Scientist: The target is the flagellar FliJ protein from Erwiniaceae, possibly a single domain of it: MPYNKIHNLYQIYHDQVQFKKNACVQKINQLKSDVAGYRAQRAVLALSLSSQWQQLDGQALSREAIFVIKRKEALLLANYNRIGLIIEELKEIIISSEAEMADLNKVQIGYAKKKEKWSFLNKEVKRVRKRKVMSREELHINESLTCRMELLR
The starting binder, a 64-residue minibinder, is: MEREKALFEEEMGANLALMRERTRRAPSPRLRRRYERIVEATERNNEAQRRWFERQIRLARRLR

Predicted structure:
Amino acid sequence: MPYNKIHNLYQIYHDQVQFKKNACVQKINQLKSDVAGYRAQRAVLALSLSSQWQQLDGQALSREAIFVIKRKEALLLANYNRIGLIIEELKEIIISSEAEMADLNKVQIGYAKKKEKWSFLNKEVKRVRKRKVMSREELHINESLTCRMELLR
Amino acid sequence: MEREKALFEEEMGANLALMRERTRRAPSPRLRRRYERIVEATERNNEAQRRWFERQIRLARRLR
Repeated sequence: MPYNKIHNLYQIYHDQVQFKKNACVQKINQLKSDVAGYRAQRAVLALSLSSQWQQLDGQALSREAIFVIKRKEALLLANYNRIGLIIEELKEIIISSEAEMADLNKVQIGYAKKKEKWSFLNKEVKRVRKRKVMSREELHINESLTCRMELLR
Repeated sequence: MEREKALFEEEMGANLALMRERTRRAPSPRLRRRYERIVEATERNNEAQRRWFERQIRLARRLR
């Protein structure tokens, strides 16, 4: 039985899962970075909403100017809410991807255990073969010595 | 004033259309429900703002 070939197969499976895990980590990190970027955009929109009225404090404004300000305020709020939807979508994808990572970890642990099993069996087969070779060599030496002693008689 | 109200209606309508399309494409029922709540809150905000515009136009007519 080629236990070494079976060990190497499980090493390949383990490495394939590691590659998938690395890709999944990169995806999660990119998504988290995207969420941080969108949160920063919402923070800017919130600040713009606050400062729009503060810049006008103490100024006399026409009804027409107030209408423009209120329309722009509505736009800022609409964009704030729309970006909120995008953030919630990305957070759900992150949760799903983290669940996928947990599944990949379980699979990888399974392959690591099987790899260790076959590594142990391969070592035992080598140990048995080494004992048989040594015993055969000892017998051959003993037969050679016996033959020489008989010839000296 | 009427021009600004018309621009408001156009811009908010376009924004709601984008939000409703995202809601339609939501990947899960949980996310769809969350999107629906945000859309409803946005619709309420837009209605409140519309009522404000209408009140100001009515007041402006009285001051003529």
Every effect we discuss, like every structure, is what a structure prediction model leads us to expect, not a measurement, and real binding may differ.

Scientist: Could you tell me whether leucine 7 to tryptophan together with arginine 34 to tyrosine improves the binder's affinity for the target?

Colleague: No, predicted affinity drops, so the parent sequence stays as it is. In the parent, Leu7 on helix 1 rests against the target's Arg71, and Arg34 on helix 2 forms a salt bridge with the target's Glu88. Tyrosine has no charge to offer Glu88, which may be part of the problem. The model doesn't place this variant confidently, so its new contacts are unknown, and the two substitutions can't be separated.

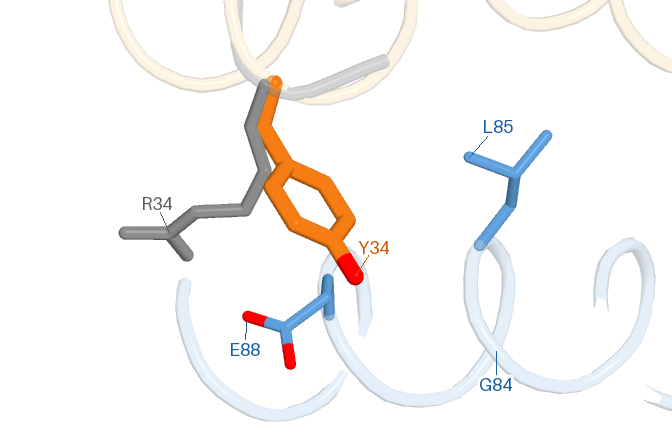
Close-up of arginine 34 to tyrosine, old side chain gray and new one orange, with target residues Gly84, Leu85 and Glu88 in blue; the variant is laid onto the earlier design's pose. These views use one predicted model apiece and draw its polar contacts as dashes; a bond that most other predictions lack is treated as absent in the text.

Scientist: Is binding to the target preserved in the variant with glutamate 11 to leucine and leucine 31 to tyrosine?

Colleague: No, it's predicted to be reduced, and the parent sequence is unchanged. Glu11, on helix 1, pairs with the target's Arg71 and touches Leu75. Leu31, early in helix 2, lies against the target's Glu88, Glu89 and Glu92. Leucine at 11 can't make a salt bridge, a likely cost, though the tyrosine may contribute too. Again the model gives no reliable placement.

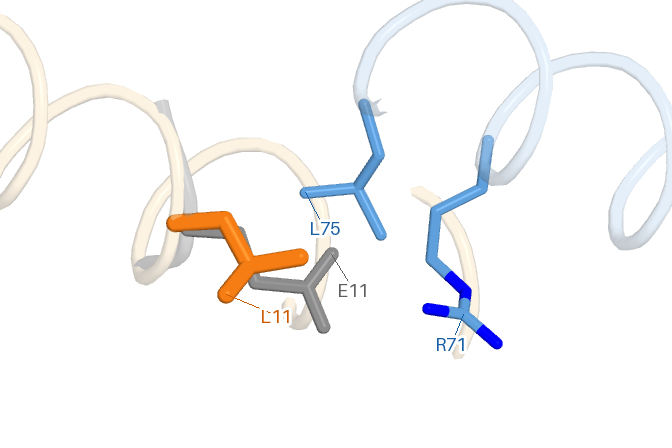
Close-up of glutamate 11 to leucine, laid onto the earlier design's pose, with target residues Arg71 and Leu75.

Scientist: Is this binder improved by leucine 7 to phenylalanine plus glutamate 11 to lysine?

Colleague: It appears not; predicted binding worsens, and the parent sequence stands. Both residues neighbor the target's Arg71 in the parent. Lysine at 11 swaps an attractive charge for one that should repel that arginine, which probably hurts. What phenylalanine 7 does alone can't be told, since the modelled pose is too uncertain to read.

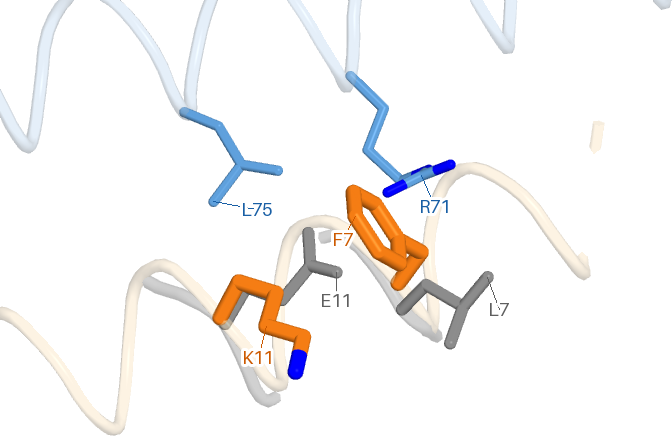
Close-up of leucine 7 to phenylalanine and glutamate 11 to lysine, laid onto the earlier design's pose, with target residues Arg71 and Leu75.

Scientist: Does glutamate 4 to glutamine, combined with arginine 22 to phenylalanine, improve affinity?

Colleague: No, predicted affinity is steady, so neither substitution is carried forward. Near the start of helix 1, Gln4 keeps Glu4's contacts with the target's Phe67 and Val68 and replaces the salt bridge to Arg71 with a hydrogen bond. Further along, Phe22 gives up Arg22's salt bridge with the target's Glu89 but touches Leu85, Ile86 and Glu89. Perhaps the added nonpolar contact offsets the lost charge pairing.

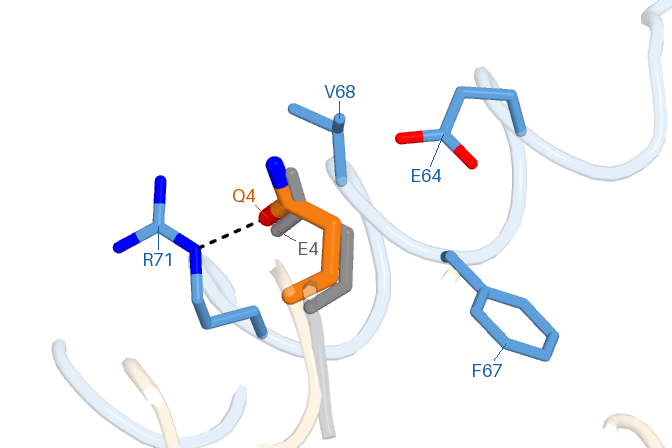
Close-up of glutamate 4 to glutamine, with target residues Glu64, Phe67, Val68 and Arg71.

Scientist: Is binding preserved with glutamate 11 to isoleucine and phenylalanine 53 to leucine?

Colleague: No, the model expects weaker binding, and the parent sequence remains. Isoleucine can't replace Glu11's salt bridge with the target's Arg71. On helix 2, Phe53 lies against the target's Phe67 and Arg71, and leucine lacks its aromatic ring. Either loss could matter; with no trustworthy pose, the contacts can't say which.

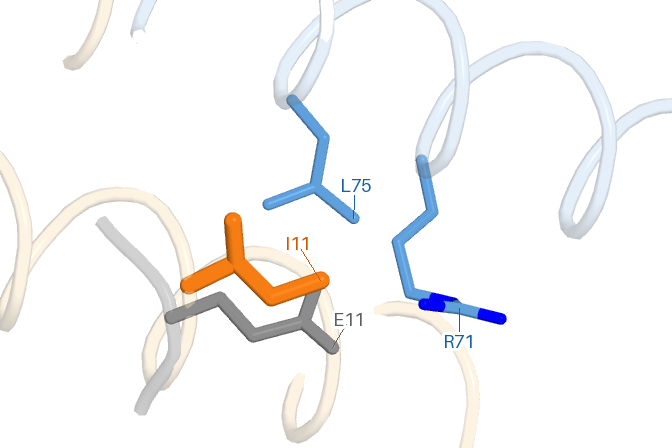
Close-up of glutamate 11 to isoleucine, laid onto the earlier design's pose, with target residues Arg71 and Leu75.

Scientist: Is the binder improved by glutamate 4 to glutamine with asparagine 45 to glutamine?

Colleague: It appears so; predicted binding is better, and both substitutions enter the parent sequence. Gln4 again touches the target's Phe67 and Val68 and hydrogen-bonds to Arg71. In the middle of helix 2, Asn45 touched the target's Leu77, whereas Gln45 hydrogen-bonds to Asn81. Glutamine's longer side chain may help it reach that polar partner, but the gain belongs to the pair.

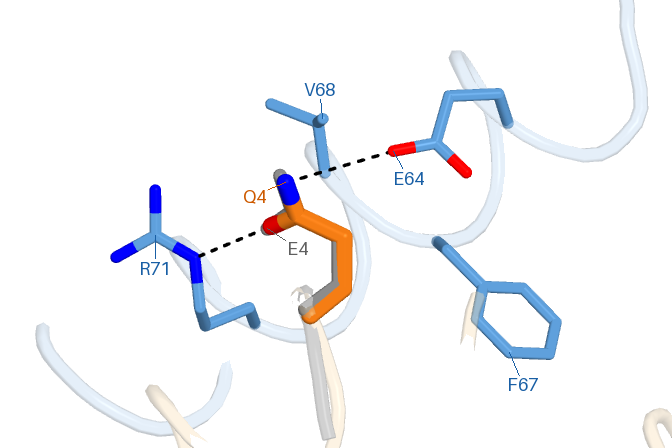
Close-up of glutamate 4 to glutamine, with target residues Glu64, Phe67, Val68 and Arg71.

Scientist: Could you tell me whether methionine 19 to asparagine and tyrosine 35 to tryptophan improve affinity?

Colleague: No, predicted affinity drops by a large margin, and the parent sequence is kept. Met19, on helix 1, touches the target's Asn81, Arg82 and Leu85; Tyr35, on helix 2, also lies on Leu85. Asparagine is smaller and more polar than methionine, so it probably suits Leu85 poorly. The tryptophan's share is unknown, as the variant has no dependable pose.

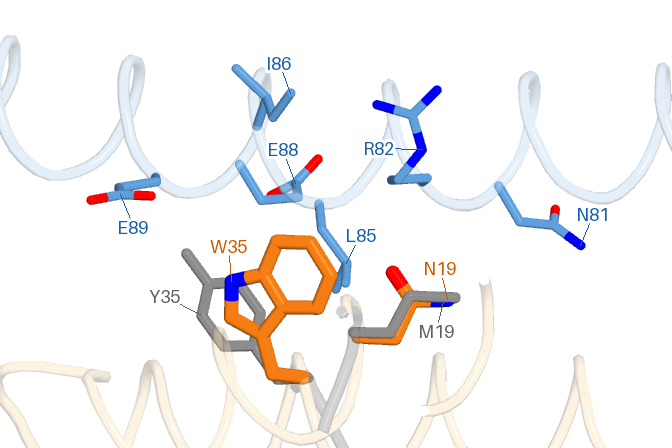
Close-up of methionine 19 to asparagine and tyrosine 35 to tryptophan, laid onto the earlier design's pose, with target residues Asn81, Arg82, Leu85, Ile86, Glu88 and Glu89.

Scientist: Is binding preserved with leucine 18 to glutamate and alanine 41 to lysine?

Colleague: Preserved and, by prediction, greatly improved; both substitutions join the parent sequence. Leu18, on helix 1, only lay against the target's Arg82. Glu18 keeps that contact and adds a salt bridge, a natural match of opposite charges. On helix 2, Ala41 had no steady target contact, and Lys41 makes only a faint one with Asn81. The glutamate looks the likelier contributor, but the two weren't tested apart.

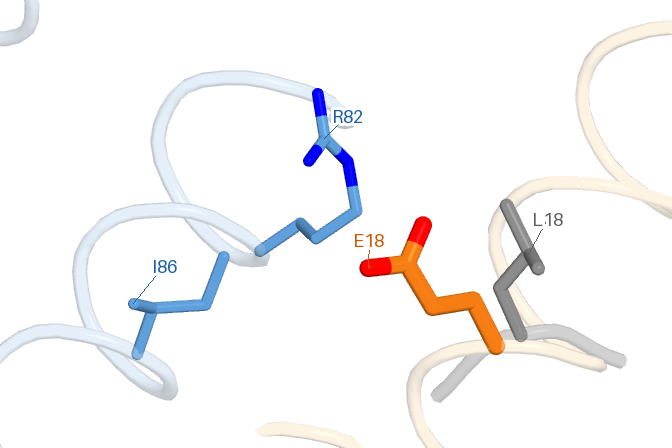
Close-up of leucine 18 to glutamate, with target residues Arg82 and Ile86.

Scientist: Is this binder improved by glutamine 49 to glutamate?

Colleague: It appears not; predicted binding hardly changes, and Gln49 stays. This helix 2 residue touches the target's Lys70. Glutamate turns that into a salt bridge, but also sits near the target's Glu73, which has the same charge. Attraction and repulsion may roughly cancel.

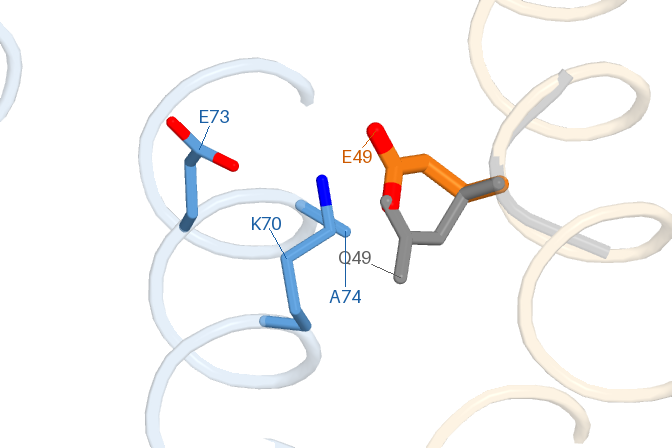
Close-up of glutamine 49 to glutamate, with target residues Lys70, Glu73 and Ala74.

Scientist: Does glutamine 4 to tyrosine, along with glutamine 49 to aspartate, improve affinity?

Colleague: No, affinity is predicted to fall, and the parent sequence holds. Tyr4 still touches the target's Phe67 and Val68, but hydrogen-bonds to Glu64 instead of Arg71. Asp49 gains a salt bridge with the target's Lys70. Elsewhere, Phe8 loses touch with Arg71 and Arg34 with Glu88. Those losses may outweigh the new charge pair, though the substitution responsible isn't clear.

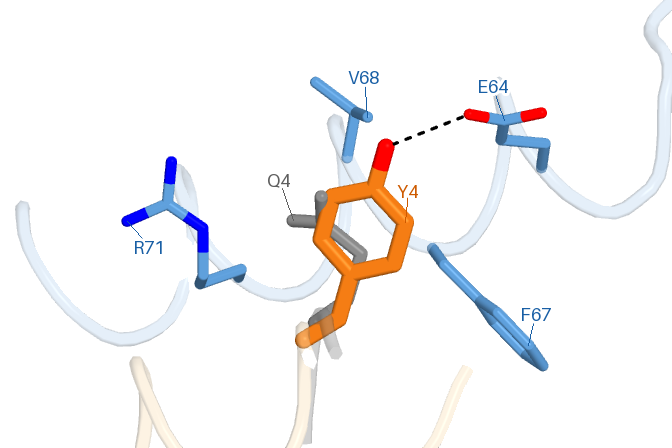
Close-up of glutamine 4 to tyrosine, with target residues Glu64, Phe67, Val68 and Arg71.

Scientist: Is binding preserved when tyrosine 35 becomes leucine?

Colleague: Preserved and improved, the model predicts, so Leu35 enters the parent sequence. Tyr35 touched the target's Leu85 and Glu89 and hydrogen-bonded to the backbone of Glu89. Leucine gives up that bond but keeps both contacts, and its nonpolar side chain may simply suit Leu85 better. Nearby, Asn15 also gains a hydrogen bond to the target's Arg82.

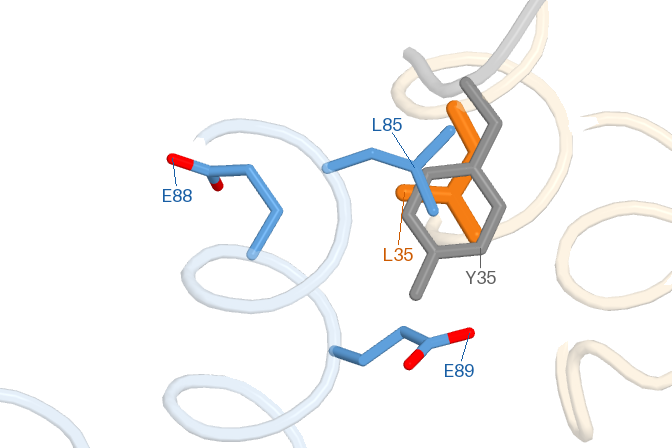
Close-up of tyrosine 35 to leucine, with target residues Leu85, Glu88 and Glu89.

Scientist: Is the binder improved by leucine 7 to tyrosine with leucine 31 to asparagine?

Colleague: It appears not; predicted binding is about level, and both leucines stay. Tyr7 keeps the contact with the target's Arg71. Asn31 still touches Glu92 and hydrogen-bonds to the backbone of Glu88, but leaves Glu89. Arg34 also loses its salt bridge with Glu92, while Pro27 picks up contacts nearby. Gains and losses seem to balance.

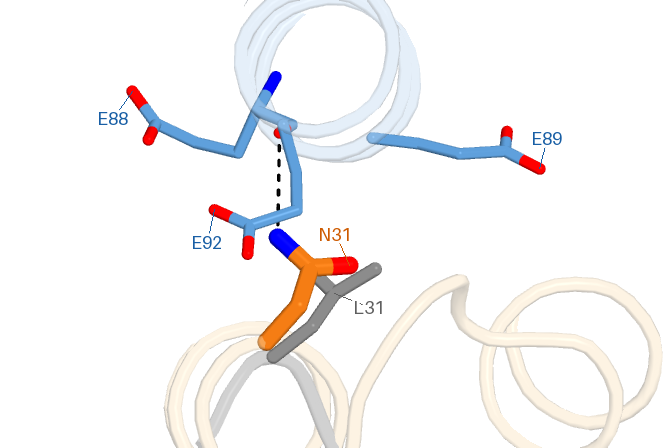
Close-up of leucine 31 to asparagine, with target residues Glu88, Glu89 and Glu92.

Scientist: Could you tell me whether arginine 22 to phenylalanine and isoleucine 38 to valine improve affinity?

Colleague: No, predicted affinity drops sharply, leaving the parent sequence as it was. Phe22 touches the same target residues as Arg22 did, Leu85, Ile86 and Glu89, but without the salt bridge to Glu89. Val38, on helix 2, keeps Ile38's contacts with Asn81 and Leu85. The missing charge pair is the plainest suspect, though this variant doesn't isolate it.

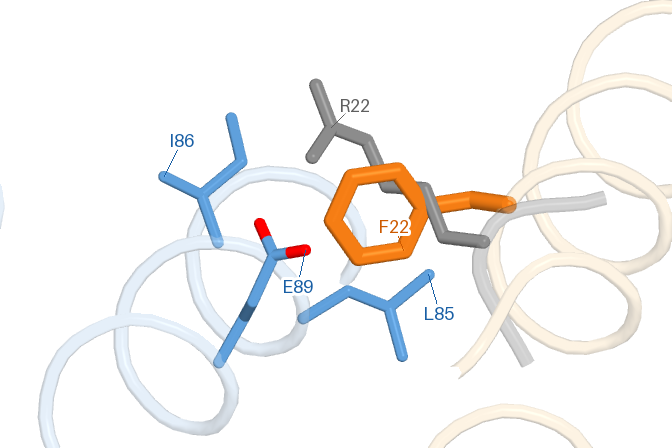
Close-up of arginine 22 to phenylalanine, with target residues Leu85, Ile86 and Glu89.

Scientist: Is binding preserved with arginine 22 to phenylalanine alone?

Colleague: No, it's predicted to be much reduced, and Arg22 stays. So this substitution is damaging by itself in the current parent, plausibly because phenylalanine can't pair with the target's Glu89. Yet it came out level alongside glutamine 4 in the starting sequence, so its cost seems to depend on the surrounding residues. The contacts don't explain that difference, and here the model settles on no clear pose.

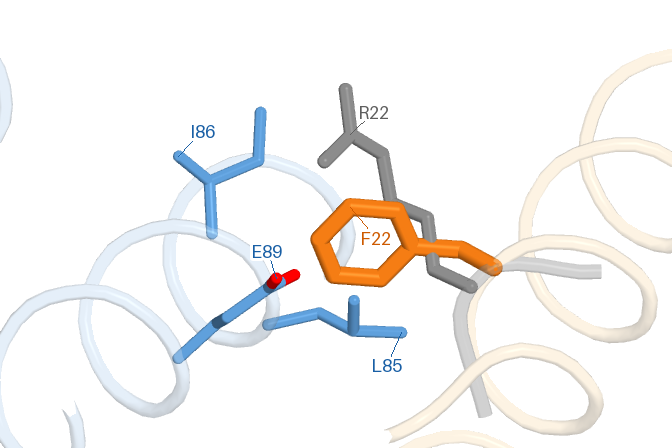
Close-up of arginine 22 to phenylalanine as a single substitution, with target residues Leu85, Ile86 and Glu89.

Scientist: Is this binder improved by glutamine 4 to tyrosine and phenylalanine 53 to arginine?

Colleague: It appears not; binding is predicted to be far worse, and the parent sequence is retained. Phe53 touches the target's Phe67, Lys70 and Arg71. Arginine would bring a positive charge towards two others, a likely source of repulsion. In the model the whole binder shifts: Arg53 has no steady target contact, and Tyr4 ends up against the target's Gln55.

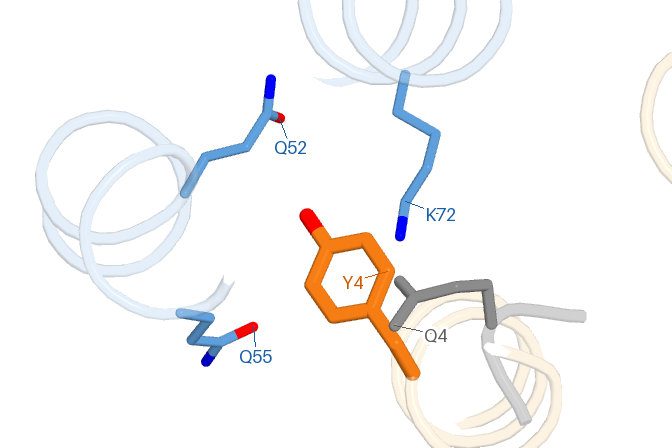
Close-up of glutamine 4 to tyrosine, with the old binder laid onto the new pose and target residues Gln52, Gln55 and Lys72.

Scientist: Does glutamine 4 to histidine, paired with phenylalanine 8 to tryptophan, improve affinity?

Colleague: No, predicted affinity is steady, and neither is adopted. His4 keeps the target's Phe67 and Val68 but hydrogen-bonds to Glu64 rather than Arg71. On helix 1, Trp8 rests on Arg71, where Phe8 touched Ala74. One set of contacts seems to stand in for the other.

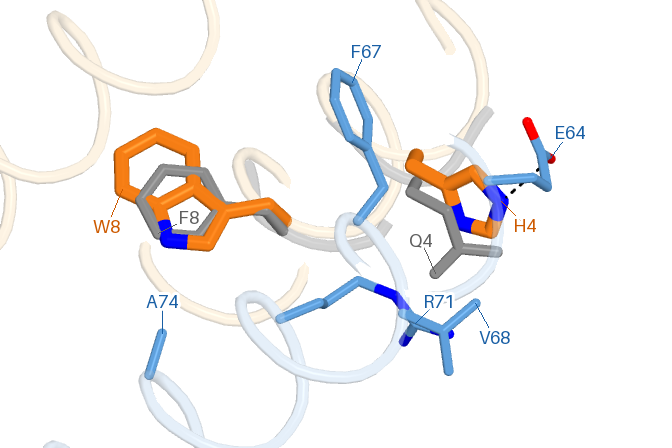
Close-up of glutamine 4 to histidine and phenylalanine 8 to tryptophan, with target residues Glu64, Phe67, Val68, Arg71 and Ala74.

Scientist: Which sequence is best overall, then?

Colleague: The current parent sequence, predicted to bind far better than the start. It carries glutamine 4, glutamate 18, leucine 35, lysine 41 and glutamine 45: MERQKALFEEEMGANLAEMRERTRRAPSPRLRRRLERIVEKTERQNEAQRRWFERQIRLARRLR

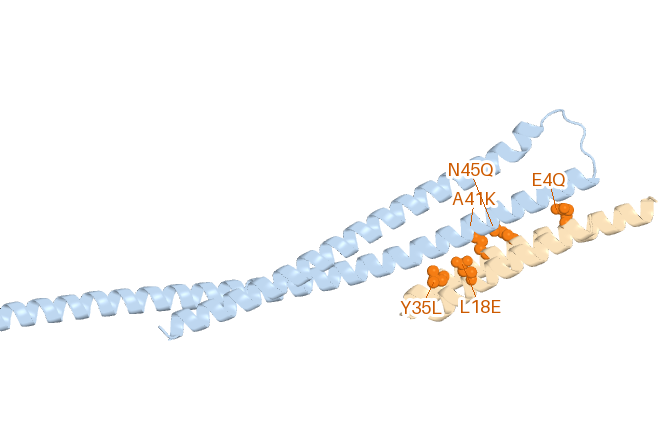
The whole final complex, target pale blue and binder pale orange, with the side chains that differ from the start as orange spheres.

Scientist: What does this target want from a binder?

Colleague: The predictions favor two helices that combine nonpolar contacts with well-matched charges. At one end, Trp52, Phe53 and Ile57 cover the target's Phe67. Position 53 seems to want an aromatic residue: leucine and arginine both came with losses, though never alone. Further along, Met19, Leu35 and Ile38 meet Leu85. Leucine at 35 is the clearest nonpolar gain, because it was tested by itself.

Around that, charges should be opposite to the target's. Glu11 faces Arg71, and all three variants replacing it, with leucine, lysine or isoleucine, were predicted to be worse, each with a second change. Glu18 suits Arg82, Arg22 suits Glu89, and Arg34 suits Glu88 and Glu92. Arg22 matters most clearly in the improved sequence.

Polar side chains have a place too: Gln4 near Arg71 and Gln45 near Asn81 arrived together in a better variant. Positions 7 and 31 look more tolerant, since tyrosine and asparagine there held level as a pair.

What to avoid is a positive charge near Arg71 or Lys70, the loss of a salt bridge without compensation, and the assumption that a new one must help: glutamate 49 gained one with Lys70 and changed little.